Client: The target is an AHH domain-containing protein from Pseudoalteromonas: MRSVKFGLMAYSRYAASAEKATLEQLLEEKHRPQRMTRYMSATGAGKKPPNTATHAIVSGTHELAKAARKILAKFKIRIDDPANGVYLPKNGNYIPHPAMPDASNHAKIHTELYYLNITNQLALANTRSECALILQAIATSLQNGVYGY

The starting minibinder is: MSEKEARELVREAQRLVRRMVRKGAAKQTIRAVIGLFQDFVNQYRKTHPDVVRKLRRLIRILRRLLAKA

Here is the predicted structure of the unmutated complex.
Amino acid sequence: MRSVKFGLMAYSRYAASAEKATLEQLLEEKHRPQRMTRYMSATGAGKKPPNTATHAIVSGTHELAKAARKILAKFKIRIDDPANGVYLPKNGNYIPHPAMPDASNHAKIHTELYYLNITNQLALANTRSECALILQAIATSLQNGVYGY
Amino acid sequence: MSEKEARELVREAQRLVRRMVRKGAAKQTIRAVIGLFQDFVNQYRKTHPDVVRKLRRLIRILRRLLAKA
């Protein structure tokens, strides 16, 4: 089954524009959860399950995520790229979540240790592809309830 | 997944593992990448056996790295 139509075309333009953006433009871009969800829905993450939040692995705003945002910008990954997104249960009322029964609680992961772990892990990347694989590994760990925060 | 995409996945995975070995990645990072590669193995087991074989080799390297970390 292929996802086509407006959403995939919009994502393709969004991702392609990163190559022409300055580092300042990439760092100043505001995170828009609805935009990230739209692009995730059109790509491999699929439709957002009920009672989940669209979590930005690298926060668009938090002071402790500033170094991680610089790493994304270095590799031309925009803040709302699906590579930076993962669906998590909104809060403890929805845990265990039927679509992701082991997933971490979105309401509880925003700790100093979380931000440090993200930064240290992304710092291993030497290419965009490595950065994307590390982001995907983090997303998998969050959905499996084994990411340290 | 096309054959081109499958080859790119393997190349990307190999580069990441080589970098983790050179830099001595932290235990949490090694476990996360093992988990991802296991998910890929499960996903592609029936359709892309060559990819799976190569990912399993990378997982073995990562497990040895984890034991030393």
């Amino acid at each position: 089954m292929r996802s086509v139509k407006f959403g995939l075309m919009a994502y393709s333009r969004y991702a392609a524009s990163a190559e022409k953006a300055t580092l300042e433009q990439l760092l100043e871009e505001k995170h828009r959860p609805q935009r990230m969800t739209r692009y995730m829905s059109a790509t491999g993450a699929g439709k957002k399950p009920p009672n989940t939040a669209t979590h930005a692995i690298v926060s668009g705003t938090h002071e402790l995520a500033k170094a991680a945002r610089k790493i994304l910008a270095k590799f031309k990954i925009r803040i709302d790229d699906p590579a930076n997104g993962v669906y998590l249960p909104k809060n403890g009322n929805y845990i265990p979540h039927p679509a992701m029964p082991d997933a971490s609680n979105h309401a509880k992961i925003h700790t100093e240790l979380y931000y440090l772990n993200i930064t240290n892990q992304l710092a291993l990347a030497n290419t965009r592809s490595e950065c994307a694989l590390i982001l995907q590994a983090i997303a998998t760990s969050l959905q499996n309830g084994v990411y340290g925060y | 997944m096309s054959e081109k995409e499958a080859r790119e996945l393997v190349r990307e995975a190999q580069r990441l593992v080589r970098r983790m070995v050179r830099k001595g990645a932290a235990k949490q990072t090694i476990r996360a990448v093992i988990g991802l590669f296991q998910d890929f193995v499960n996903q592609y087991r029936k359709t892309h056996p060559d990819v799976v074989r190569k990912l399993r080799r990378l997982i073995r390297i990562l497990r040895r790295l984890l034991a030393k970390a």

Consultant: Every structure and binding change here is a computed prediction, not a measurement.

Client: Tighter or looser predicted binding after the binder replacement Q28S?

Consultant: Much looser, by prediction. Binder Q28, on helix 2, hydrogen-bonds to target N117. Serine may be too short to reach, but this design has no reliable placement on the target, so the cause is uncertain. The starting binder remains the baseline, the best design so far.

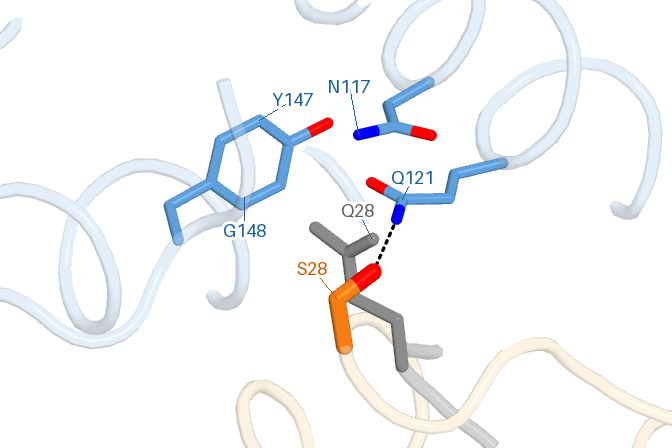
Q28S, with the old side chain gray, the new one orange, and target residues including N117 and Q121 blue. Only one of the repeated predictions is pictured each time, with dashes for its possible hydrogen bonds; the text follows the consensus of the predictions, so the two can differ.

Client: Is E12A+V33M+L36G expected to hold the target more firmly than the baseline?

Consultant: Yes, more firmly in the prediction, and it becomes the baseline. On helix 1, A12 gives up glutamate's hydrogen bond to target S129 but rests against S129 and E130, perhaps easing repulsion from E130. On helix 2, M33 reaches target I134, where valine only grazed A137. G36 sheds leucine's packing against target L133, Q136 and A137, while binder F37 and F40 gain contact with L133. Less bulk may let the helix settle differently, though no single replacement can take the credit.

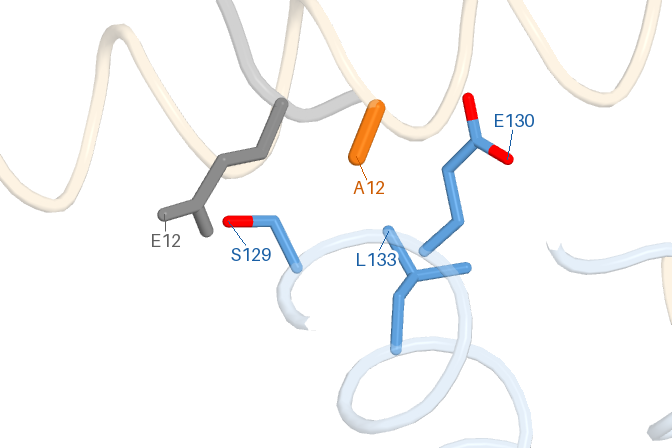
E12A beside target S129, E130 and L133.

Client: After R15E+L16W, how well is this binder predicted to bind?

Consultant: Probably far less well, and no dependable bound arrangement is predicted. Binder R15 forms a salt bridge with target E130, and L16 nestles among L124, E130, L133 and I134. Glutamate could repel E130, and tryptophan could overfill that mostly hydrophobic patch.

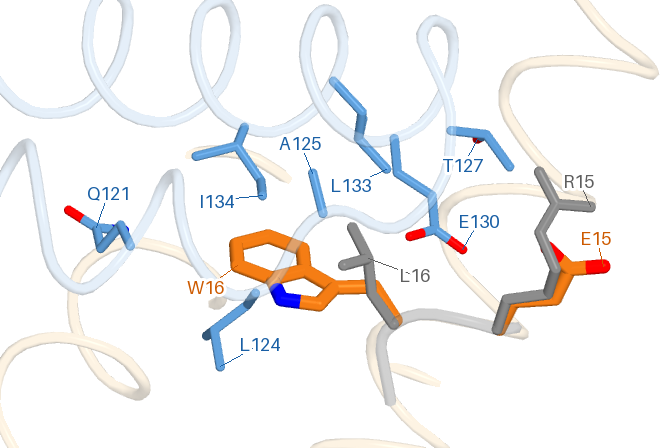
R15E+L16W near target L124, E130, L133 and I134.

Client: Would the A13N+R19M design be expected to bind less well than the baseline?

Consultant: Yes, much less well by prediction, with its placement unresolved. Binder A13 just brushes target L133, while R19 hydrogen-bonds to the L124 backbone, lies against N126 and pairs with E130. Methionine cannot supply those polar interactions, and asparagine may fit poorly beside L133.

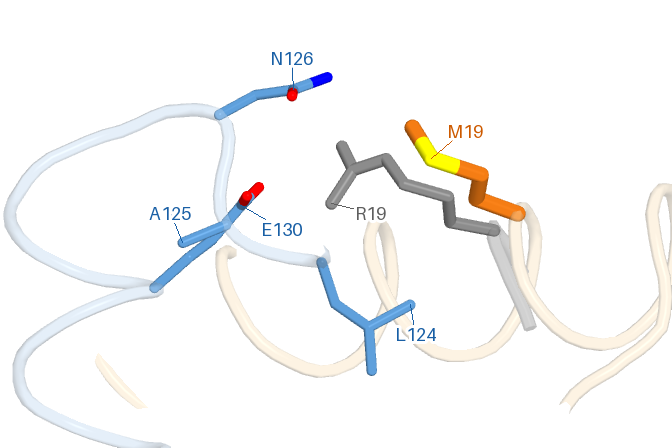
R19M, laid onto the earlier design's pose, near target L124, N126 and E130.

Client: Tighter or looser in the model after R19Q+Y44D?

Consultant: Much looser, as modelled. Binder Q19 loses the salt bridge and backbone hydrogen bond, only skimming target L124 and N126. Position 44 has no consistent target contact either way, yet nearby F40 loses target L133 and Q136. New contacts from binder T29, A32 and M33 apparently do not compensate.

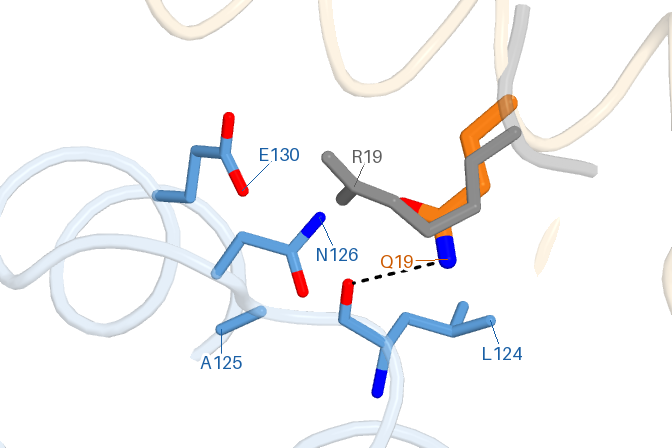
R19Q beside target L124, N126 and E130.

Client: I'm curious whether A12Q+A13S+R19E gives a firmer predicted hold than the baseline.

Consultant: No, a far weaker one is predicted, without a trustworthy pose. Two small binder alanines, near target S129, E130 and L133, become polar, and the arginine paired with E130 becomes acidic. Crowding or repulsion could contribute, but they cannot be separated here.

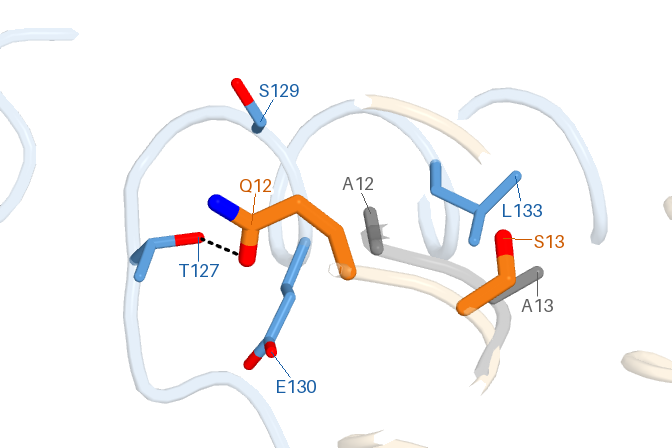
A12Q+A13S near target S129, E130 and L133.

Client: How well does the modelled binder bind after R15F+R19N?

Consultant: Far less well than before, the prediction suggests. Both binder salt bridges to target E130 disappear: F15 merely grazes E130, and N19 hardly reaches L124. Leaving that acid without either positive partner is a plausible cost.

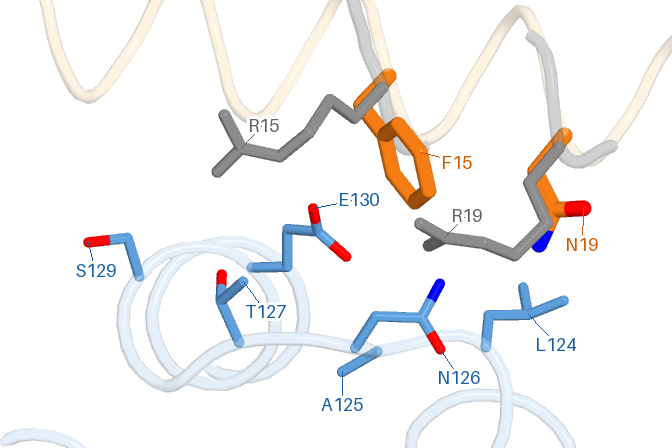
R15F+R19N near target L124, N126 and E130.

Client: Would R19Q+G36H be predicted to bind less well than the baseline?

Consultant: Yes, the predicted loss is large. Binder Q19 hydrogen-bonds to target N126 and the L124 backbone but lacks the salt bridge. H36 adds hydrogen bonds to target Q121, S141 and the A137 backbone, while binder F37 loses L133 and T29 loses its packing against Q121. The extra hydrogen bonds may not repay what is displaced.

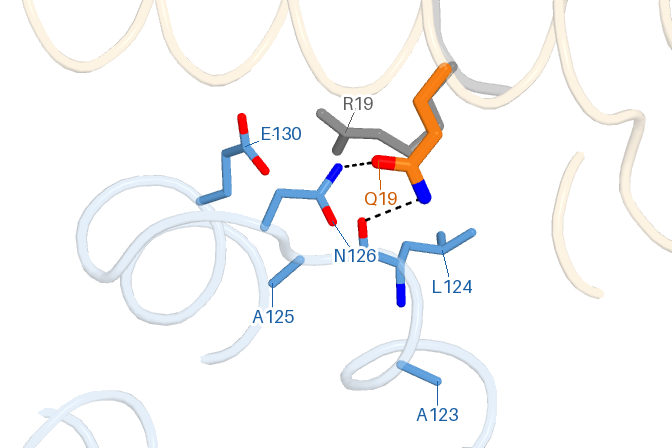
R19Q with target L124, A125, N126 and E130.

Client: Is computed binding tighter or looser after A12M+T29Q?

Consultant: Looser, as computed. Binder M12 touches target S129 and E130 just as alanine does. Position 29 leaves target Q121 to hydrogen-bond with the N120 backbone, A32 gains a backbone hydrogen bond to S141, and F37 loses L133. That suggests helix 2 shifts unfavorably.

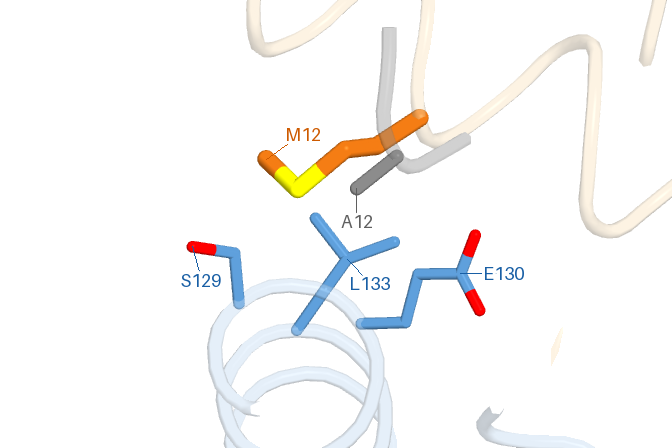
A12M beside target S129, E130 and L133.

Client: Does Q28S, made on the current baseline, give a firmer predicted hold?

Consultant: Yes, firmer by prediction, and it becomes the baseline. Binder S28 drops the hydrogen bond to target N117, only brushing it and Q121, while binder E8 gains a hydrogen bond and packing with S129. The same replacement fares badly in the starting binder, so its effect appears to depend on the earlier replacements. Its own contacts do not explain the gain.

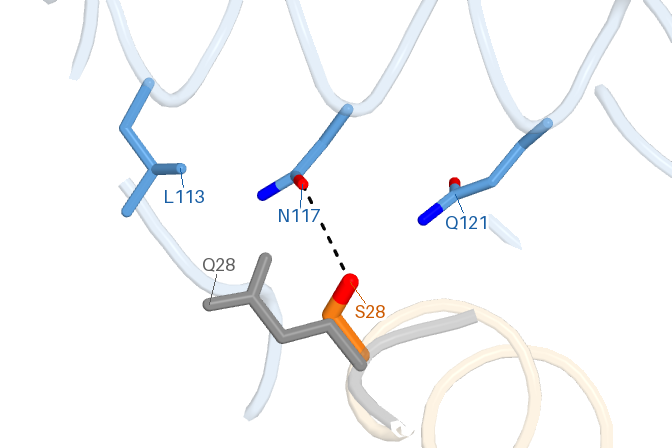
Q28S near target L113, N117 and Q121.

Client: After R19N alone, what binding is expected?

Consultant: Weaker than before is the expectation. Binder N19 keeps the hydrogen bond to the target L124 backbone but loses N126 and E130, and E8 lets go of S129. The shorter side chain may anchor this end of helix 1 less well.

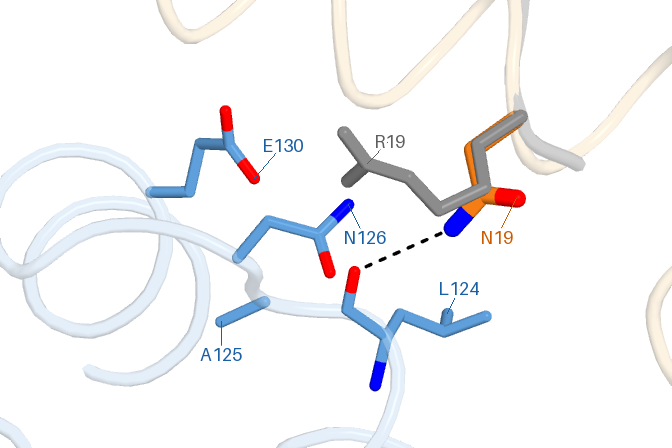
R19N beside target L124, N126 and E130.

Client: Would R19E bind less well than the baseline in the model?

Consultant: No, it is predicted to bind about as well, and the baseline stays. Binder E19 makes no lasting target contact, and F40 loses target L133. The contacts do not explain this tolerance, which cautions against calling R19's salt bridge essential.

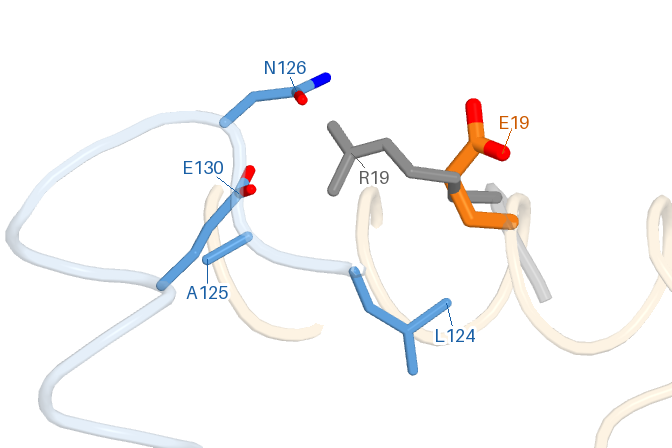
R19E beside target L124, N126 and E130.

Client: Tighter or looser predicted binding with R15K+R19E?

Consultant: Much looser is predicted. Binder K15 scarcely meets target E130, E19 skims N126, and E8 loses S129. Since R19E alone is tolerated, R15 probably matters greatly once R19 is gone, and lysine's charge seems insufficient to substitute for it.

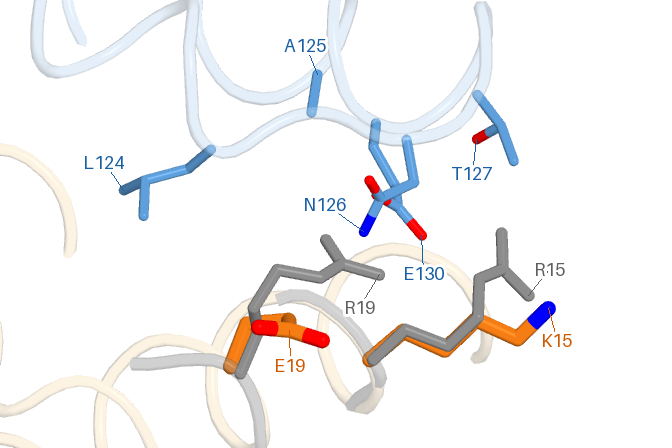
R15K+R19E near target L124, N126 and E130.

Client: I'd like to know whether E8L+A12Q+R19K is modelled as holding more firmly.

Consultant: No, far less firmly in the model, with no convincing docked position. Binder L8 cannot hydrogen-bond through its side chain to target S129, Q12 adds bulk beside S129 and E130, and K19 may not reproduce arginine's spread of contacts. Any of these could contribute.

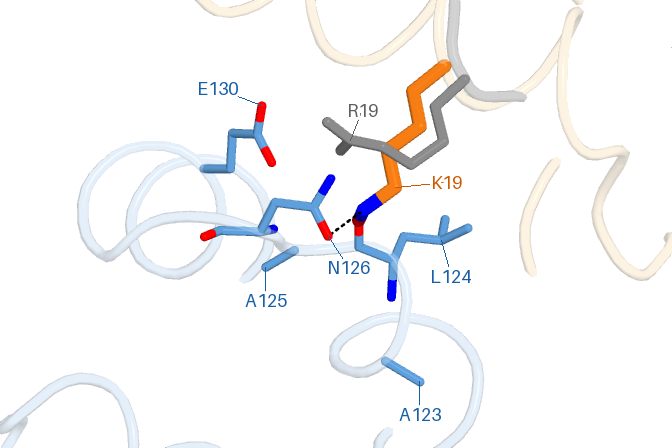
R19K beside target L124, N126 and E130.

Client: After A12N+G36V, how good is the predicted binding?

Consultant: It is computed to be much poorer. Binder N12 keeps target S129 but loses E130. V36 presses against target Q136 and A137, while binder E8 loses S129 and L16 loses L124. Enlarging these two small residues may push helix 1 out of position.

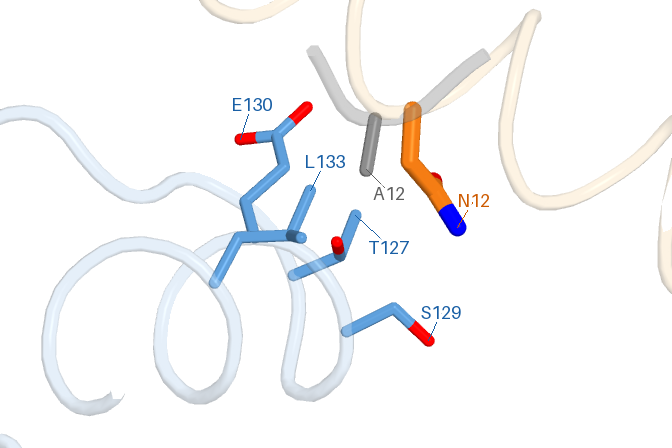
A12N beside target S129, E130 and L133.

Client: Would R15Y+L16R be expected to bind less well than the baseline?

Consultant: No, about as well by prediction, but in a different pose, and the baseline stays. Binder Y15 has no stable contact in place of the E130 salt bridge, and R16 leaves the target's hydrophobic patch for N120. This says little about whether the original arrangement tolerates either replacement.

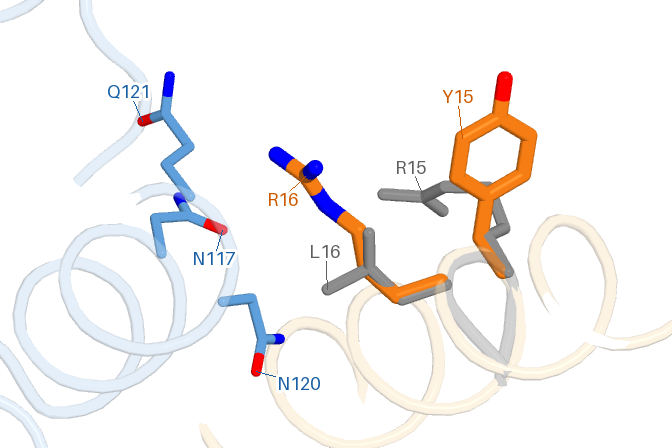
R15Y+L16R, with the old binder laid onto the new pose, near target N117, N120 and Q121.

Client: Tighter or looser in the prediction after D39H+F40K?

Consultant: Much tighter, as predicted, and this becomes the baseline. Binder D39 rests against target T140, whereas H39 only brushes T140 and Q136. K40 keeps phenylalanine's contact with Q136 but not L133, and the G36 backbone gains a hydrogen bond to Q136. That bond and a more positive surface may suit this polar edge, though neither replacement is tested alone.

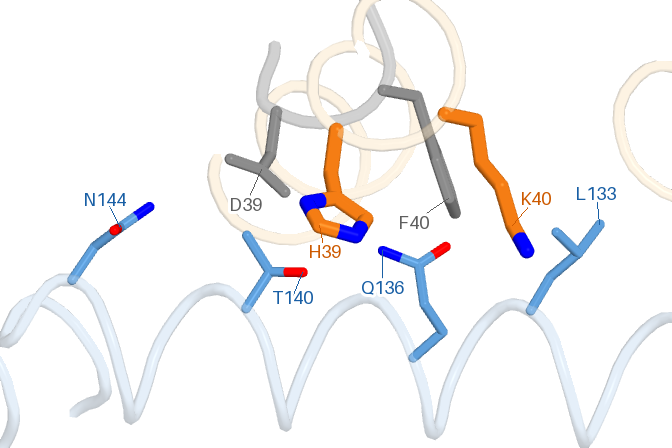
D39H+F40K near target L133, Q136 and T140.

Client: Does G35A+K40R leave the target more firmly bound in the model?

Consultant: No, about as firmly by prediction, so the baseline stays. Binder A35 lightly touches target T140, as glycine does, and also S141. R40 adds a hydrogen bond to target Q136, but binder T29 loses one to Q121, so the changes may cancel.

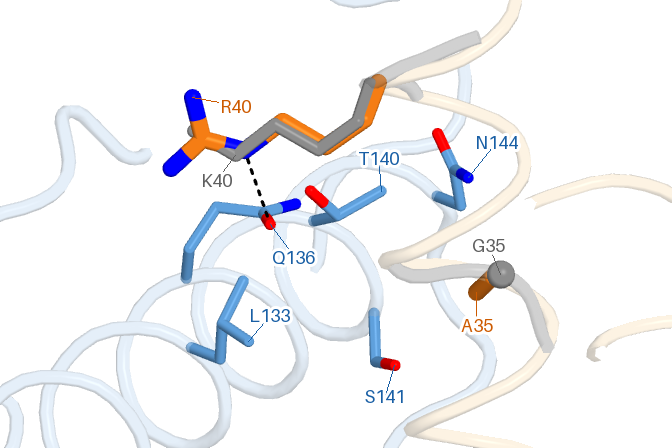
G35A+K40R near target Q136, T140 and S141.

Client: Which design comes out best overall?

Consultant: The one carrying E12A+Q28S+V33M+L36G+D39H+F40K, with a confidently modelled interface and far better predicted binding than the start: MSEKEARELVRAAQRLVRRMVRKGAAKSTIRAMIGGFQHKVNQYRKTHPDVVRKLRRLIRILRRLLAKA

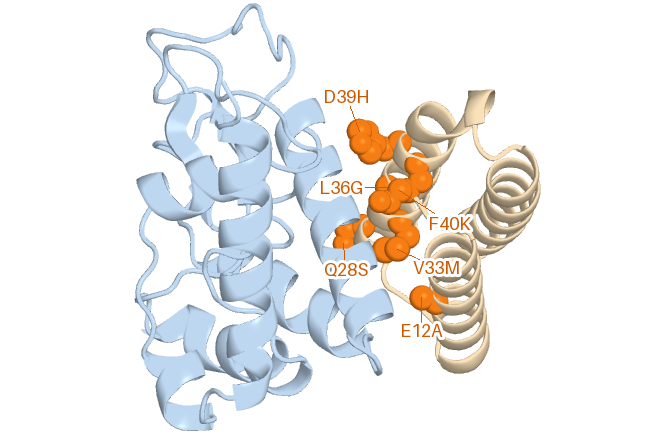
The whole final complex, with the target pale blue, the binder pale orange, and side chains that differ from the start as orange spheres.

Client: What does this target want from a binder?

Consultant: The predictions favor a hydrophobic center with polar edges. Binder L16 covers target L124, L133 and I134, supported by L9 on L133 and M33 on I134 and A137. On helix 1, they favor arginines at 15 and 19 facing target E130, a small alanine at 12, and E8 hydrogen-bonding to S129. On helix 2, they favor T29 against target Q121, glycine at 36 offering its backbone to Q136, and H39 with a long, positive side chain at 40. S28 helps only with the earlier replacements in place.

The predictions argue against replacing both arginines together, and against designs that enlarge 12 or 36 or put tryptophan at 16, although those size changes always come with other replacements. They also discourage adding hydrogen bonds at the expense of existing contacts.